Nanobody variants against a Gottschalkiaceae protein

The target is a nucleotide modification associated domain-containing protein from Gottschalkiaceae, possibly just one domain of it: MIEFVEDSEEADNVYVDNNYTYVDNDKIRLHEGICKSLNHMYRAKNADYGDSFTKVREEYPNVVLIHLMEKIERLKTIDKNMTTKVDESREDTLKDIANYCIMELVEMQMENK

Starting nanobody, numbered sequentially along the chain: QVQLVESGGGLVQAGGSLRLSCGASGTWYLIDTIGWYRQASGKQRELVASIRSNGQKIYADSVKGRFTISRDNAKNTVYLQMNSLKPEDTAVYYCKAREYFLGETSNYWGQGTQVTVSS

Every structure and binding outcome here is a computed prediction, not a measurement.

1. The first variant swaps R52->E in the nanobody's CDR2, and it ranks worse than the starting design. The swap turns a positive side chain negative, but neither sequence yields a reliable model of the complex, so there are no contacts to explain the drop. The starting design remains the parent, the sequence on which the next variant is built.

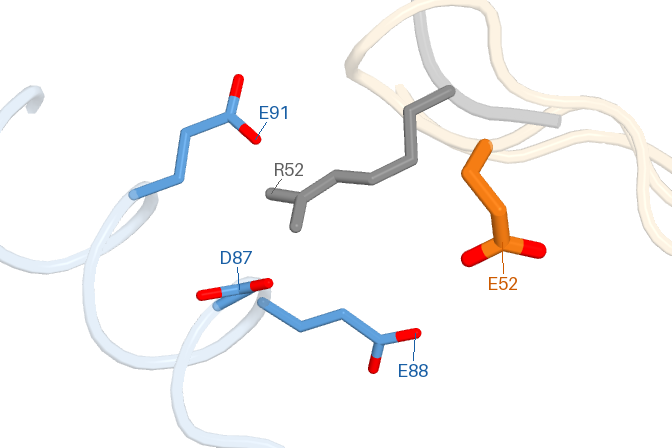
The R52->E swap near target D87, E88 and E91, with the old side chain in gray, the new one in orange and target residues in blue. Here and below, any dashes link polar atoms that lie close in one sampled model; the text goes by what most predictions agree on, which may be fewer bonds.

2. With S53->W and Y59->D in CDR2 and Y100->H in CDR3, predicted affinity rises. A well-defined complex now appears. The new W53 lies against target I34 and hydrogen bonds to target E91, while H100 rests on target D92 and hydrogen bonds to both D92 and D96. Tryptophan offers a broad nonpolar face, and histidine can donate hydrogen bonds to carboxylates. D59 makes no lasting contact, so the other two swaps are likelier contributors, though none is tested alone. This variant becomes the parent.

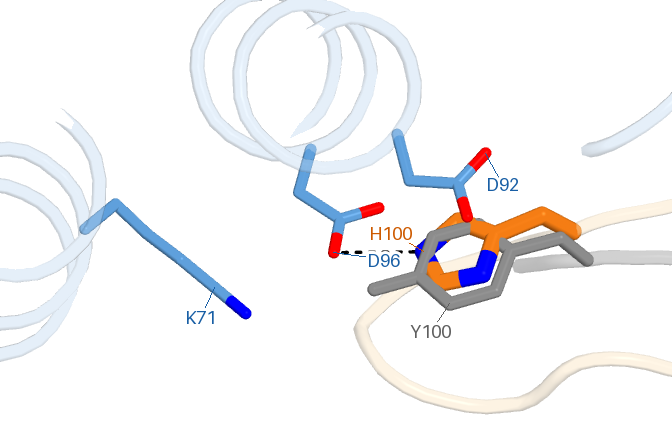
The Y100->H swap with target K71, D92 and D96.

3. Next come Y29->D in CDR1 and N54->S in CDR2, and the design ranks higher. Y29 only grazes target K36, whereas D29 settles against target H40 and forms a backbone hydrogen bond to it. S54 touches target G33, where N54 has no steady partner. The nanobody also shifts: its L30 meets target K45 and its W53 hydrogen bonds to H40, while its F101 leaves target N99. The shorter side chains may let both loops sit closer to the helix carrying H40. Both swaps are carried forward.

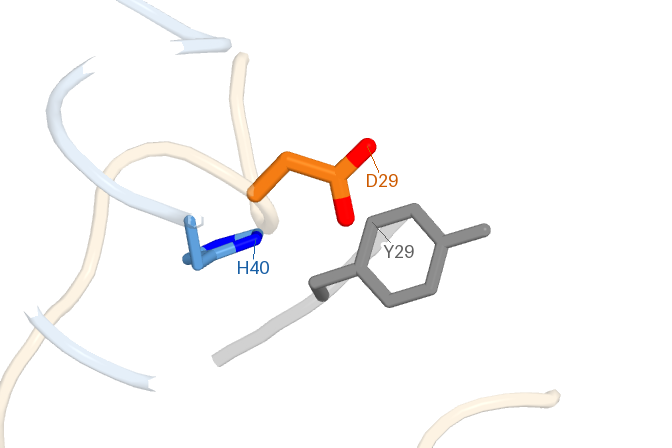
The Y29->D swap beside target H40, with the old binder laid onto the new pose.

4. Combining W53->Q, S54->R and I58->K in CDR2 makes predicted binding weaker. In the parent, W53 spreads across target K36, S37 and H40, but Q53 offers only a hydrogen bond to S37. R54 forms a salt bridge with target E91, yet also brings its positive charge close to target K95. Position 58 stays out of the interface. As the nanobody moves, its D32 loses a salt bridge with K95 and approaches the like-charged target D92. The new ion pair apparently cannot pay for the lost packing and the repulsion, and the parent stays.

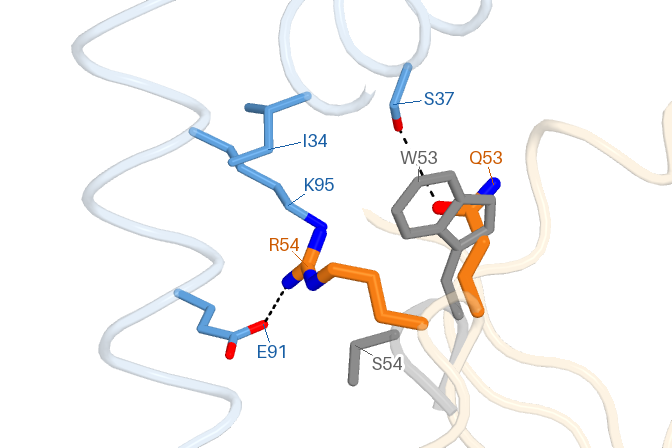
W53->Q and S54->R with target I34, S37, E91 and K95, the old binder laid onto the new pose.

5. The variant carrying S54->T in CDR2 with H100->S and G103->S in CDR3 ranks lower. H100 lies against target D92 and D96 and hydrogen bonds to D96, while the much smaller S100 makes just a backbone hydrogen bond to target K95. S103 keeps glycine's backbone bond to D96 and adds a hydrogen bond to target K71. T54 gives up target G33 and merely brushes E91. Losing the histidine is a plausible cause, but the nanobody also shifts, loosening the hold of its D29 and W53 on target H40. The swaps are dropped.

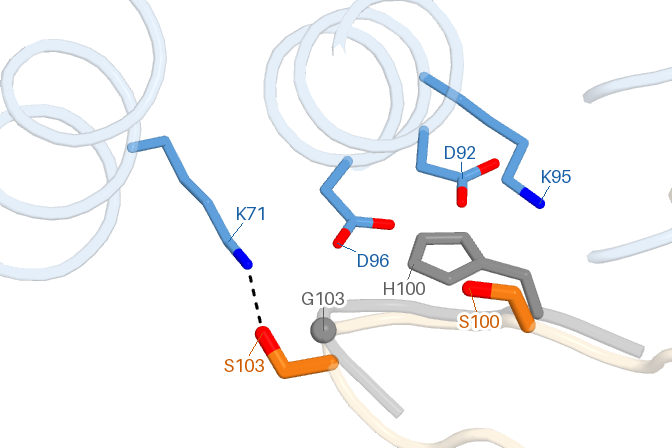
H100->S and G103->S with target K71, D92, K95 and D96.

6. Predicted affinity falls sharply with K57->R in CDR2 plus G103->L and E104->K in CDR3. The model no longer settles on a binding position. In the parent, K57 has no stable contact, the G103 backbone bonds to target D96, and E104 hydrogen bonds to target Y49. That casts suspicion on the CDR3 swaps, which add bulk and reverse a charge right at the interface, though their effects cannot be separated.

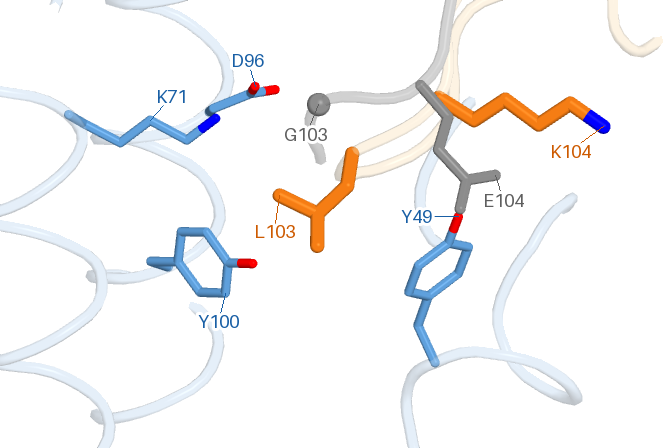
G103->L and E104->K with target Y49, K71, D96 and Y100, the variant laid onto the parent's pose.

7. W53->N and Q56->Y in CDR2, together with H100->N in CDR3, rank far worse. Again no dependable complex emerges. Asparagine can hydrogen bond, but it cannot cover the surface that W53 does around target S37, or that H100 does on target D92 and D96. Meanwhile Q56, which touches the target's L30, gives way to a bulky ring. Shrinking two contact residues at once may be more than this interface tolerates.

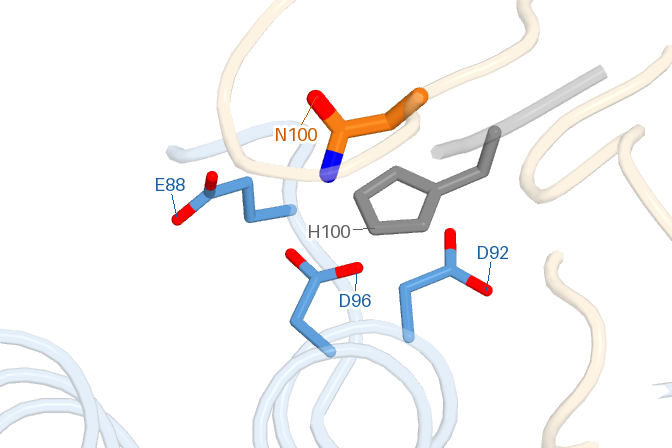
The H100->N swap with target E88, D92 and D96.

8. One swap goes into each loop, L30->Y, Q56->L and F101->D, and predicted binding is much weaker. The variant has no trustworthy placement, so only the parent offers clues. There the nanobody's L30 rests on target A44 and K45, and its F101 nestles among target M41, Y42, K45 and Y49. Methionine, tyrosine rings and the hydrocarbon stem of a lysine make good surroundings for phenylalanine and poor ones for a short, charged aspartate. F101->D is the leading suspect, but the other swaps may contribute.

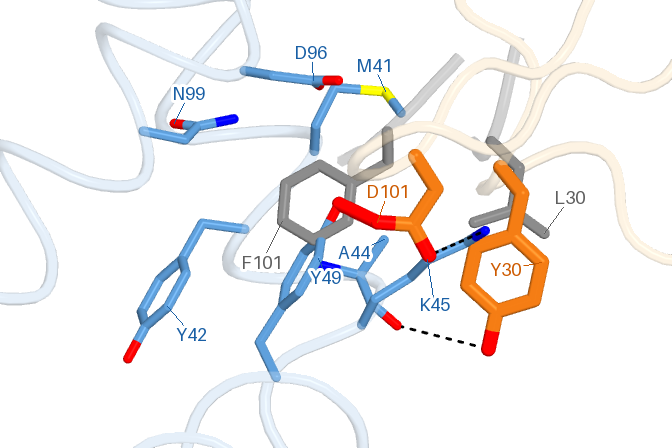
F101->D and L30->Y with target M41, Y42, A44, K45, Y49, D96 and N99.

9. Pairing L30->F in CDR1 with G103->I in CDR3 sends the design far lower in the ranking. Its position on the target becomes uncertain too. Both new residues are hydrophobic, but shape matters as well: a rigid ring may not fit where leucine meets target A44 and K45, and a branched isoleucine may disturb the backbone where glycine bonds to target D96. Either swap could be responsible, and neither is kept.

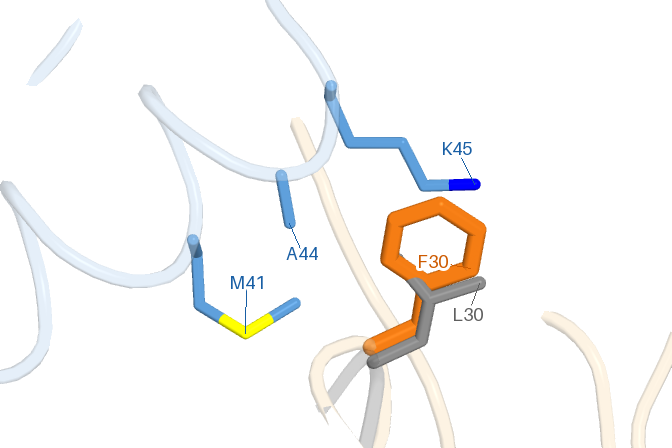
The L30->F swap with target M41, A44 and K45.

10. With W53->L in CDR2 and T105->N in CDR3, predicted affinity is about unchanged. L53 only skims target S37, far less contact than the tryptophan makes, and N105 loses threonine's faint touch on target D92. The nanobody slides, so that its D29 leaves target H40 while its L30 trades target K45 for H40 and M41. This repacking may make up for the losses, which suggests W53 is not indispensable in this parent. With nothing gained, the parent stays.

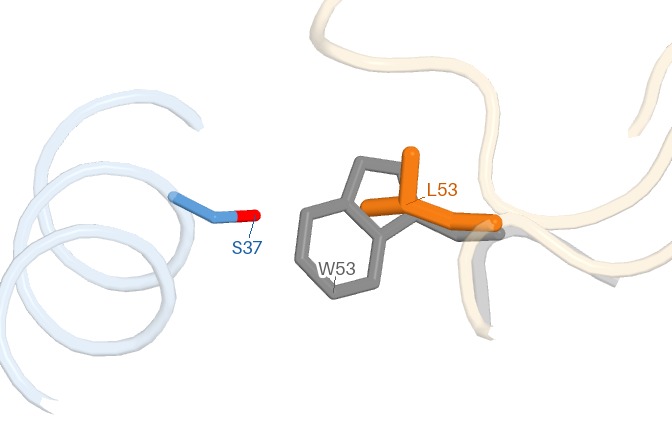
The W53->L swap beside target S37, with the old binder laid onto the new pose.

11. The single CDR1 swap D32->S makes predicted binding much stronger. D32 forms a salt bridge with target K95, while S32 only lightly touches K95 and D92. Why would losing a salt bridge help? The aspartate sits near the target's acidic D92, and it comes unfavorably close in variants 4, 5 and 10. A small, neutral serine probably relieves that repulsion and costs less to strip of water. The nanobody reseats, with T27 reaching target A44 and D29 lying against and hydrogen bonding to target S37. Some contacts go, including a salt bridge from its R52 to target E91. This is the new parent.

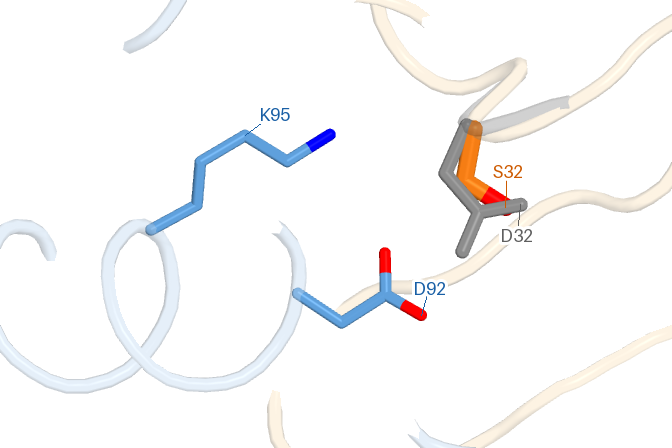
The D32->S swap with target D92 and K95, the old binder laid onto the new pose.

12. G103->P, alone in CDR3, ranks far worse. Proline gains contact with target Y49 but loses the backbone hydrogen bond to target D96. It has no amide hydrogen to donate, and its ring restricts the bends a loop can take. The bond, the loop shape or both seem to be worth much more than the added packing.

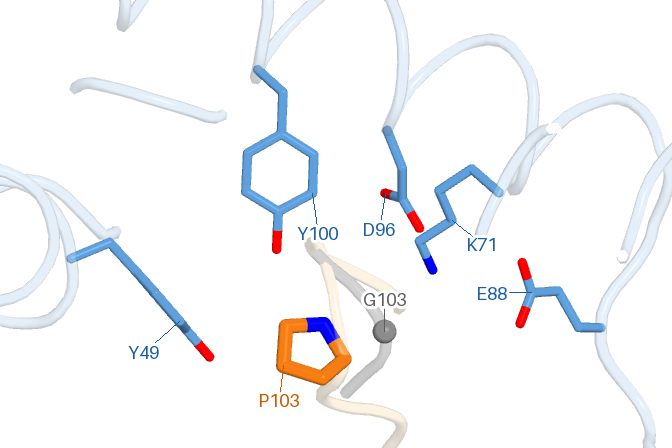
The G103->P swap with target Y49, K71, E88, D96 and Y100.

13. After R98->N, F101->N and L102->F, all in CDR3, predicted affinity falls steeply. R98 forms salt bridges with target D87 and D92 and a hydrogen bond to the D87 backbone, and the short, neutral N98 keeps none of these. N101 holds on to target M41 but loses Y42, K45 and Y49. F102 preserves the backbone bond to target D96 and the packing on target Y100 and M103, while exchanging side-chain contact with Y49 and D96 for K45 and N99. The two asparagines look most costly, since they remove a charged anchor and an aromatic one together.

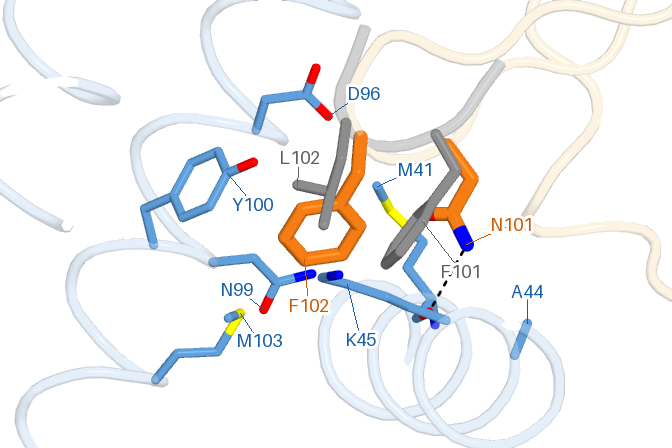
L102->F and F101->N with target M41, A44, K45, D96, N99, Y100 and M103.

14. Two more CDR3 swaps, F101->Y and G103->W, give a design that ranks lower. Y101 meets the same target residues as phenylalanine: M41, Y42, K45 and Y49. W103, however, loses the backbone bond to target D96 and scarcely reaches target Y100. The nanobody's L102 comes off Y49 and gains a backbone bond to target K71, and its E104 pairs with K45. Because position 101 keeps its contacts, the tryptophan is the likelier problem. The parent is retained.

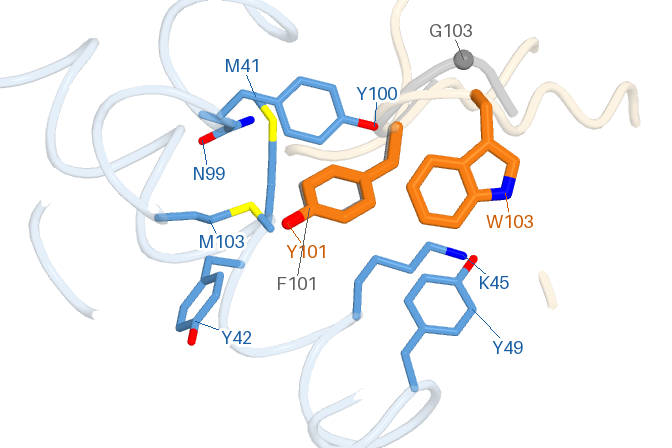
F101->Y and G103->W with target M41, Y42, K45, Y49, N99, Y100 and M103.

15. For G103->F on its own, predicted binding is weaker. Like the tryptophan, this CDR3 ring makes only glancing contact with target Y100, and the backbone bond to target D96 disappears. New contacts from the nanobody's L47, R52 and I58 to target K85 and V86 do not compensate, and its W53 leaves target M41. Glycine's small size and flexibility appear to let the loop approach D96 in a way the replacements do not match.

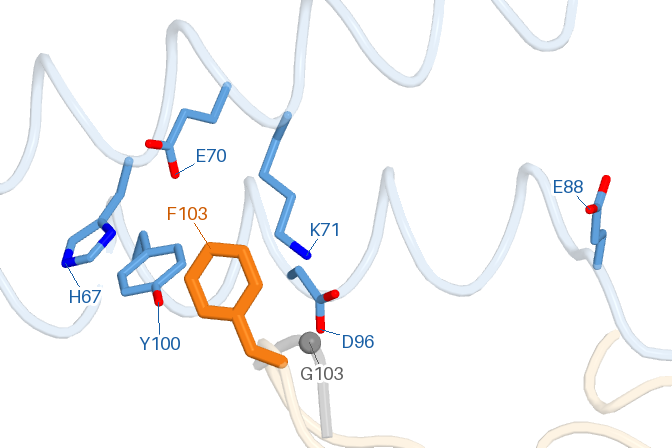
The G103->F swap with target H67, E70, K71, E88, D96 and Y100.

16. W53->S in CDR2 and H100->Y in CDR3 restore two starting residues, and the design ranks worse. In this parent, W53 covers target I34, S37, M41 and K95 and hydrogen bonds to S37. S53 replaces all that with hydrogen bonds to target E91 and K95. The nanobody's Y100 keeps histidine's contacts with target E88, D92 and D96 and adds a hydrogen bond to E88. The lost packing at position 53 is therefore the more probable cause, although the swaps are not separated.

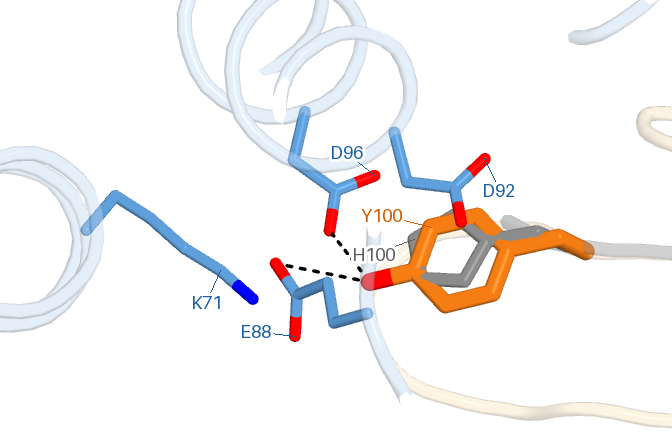
The H100->Y swap with target K71, E88, D92 and D96.

The best design overall is variant 11, which carries Y29->D, D32->S, S53->W, N54->S, Y59->D and Y100->H. It ranks far better than the start, and its interface is predicted with confidence.

Final nanobody: QVQLVESGGGLVQAGGSLRLSCGASGTWDLISTIGWYRQASGKQRELVASIRWSGQKIDADSVKGRFTISRDNAKNTVYLQMNSLKPEDTAVYYCKAREHFLGETSNYWGQGTQVTVSS

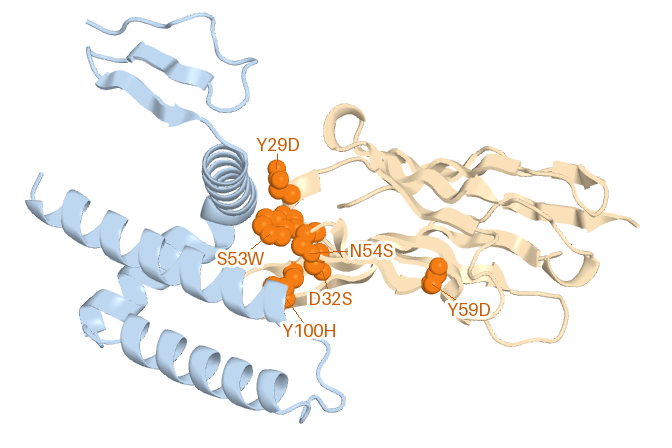
The final complex, with the target in pale blue, the binder in pale orange and the side chains that differ from the start as orange spheres.

Against this target, the predictions favor a CDR3 that serves both an acidic patch and a hydrophobic one. On the acidic side, they favor a long positive side chain at binder position 98 for target D87 and D92, and a hydrogen-bonding ring such as histidine at 100 for target E88, D92 and D96. On the hydrophobic side, they favor an aromatic at 101 among target M41, Y42, K45 and Y49, and leucine at 102 against target Y49, Y100 and M103. Glycine is preferred at 103, where it joins L102 in bonding to target D96 through the backbone, with E104 resting on Y49.

In the other loops, the favored design puts a large nonpolar side chain at binder position 53 over target I34, S37 and M41, with R52 and a small polar S54 against target E91. Its D29 hydrogen bonds to target S37 and H40, its L30 lies on M41 and K45, and its T27 meets A44. The clearest single gain comes from a small, neutral residue at 32. The predictions argue against an acid there, even one that makes a salt bridge, and against proline or bulk at 103. More tentatively, since these swaps come in groups, they also disfavor rings at 30 and short polar residues at 53, 98, 100 and 101.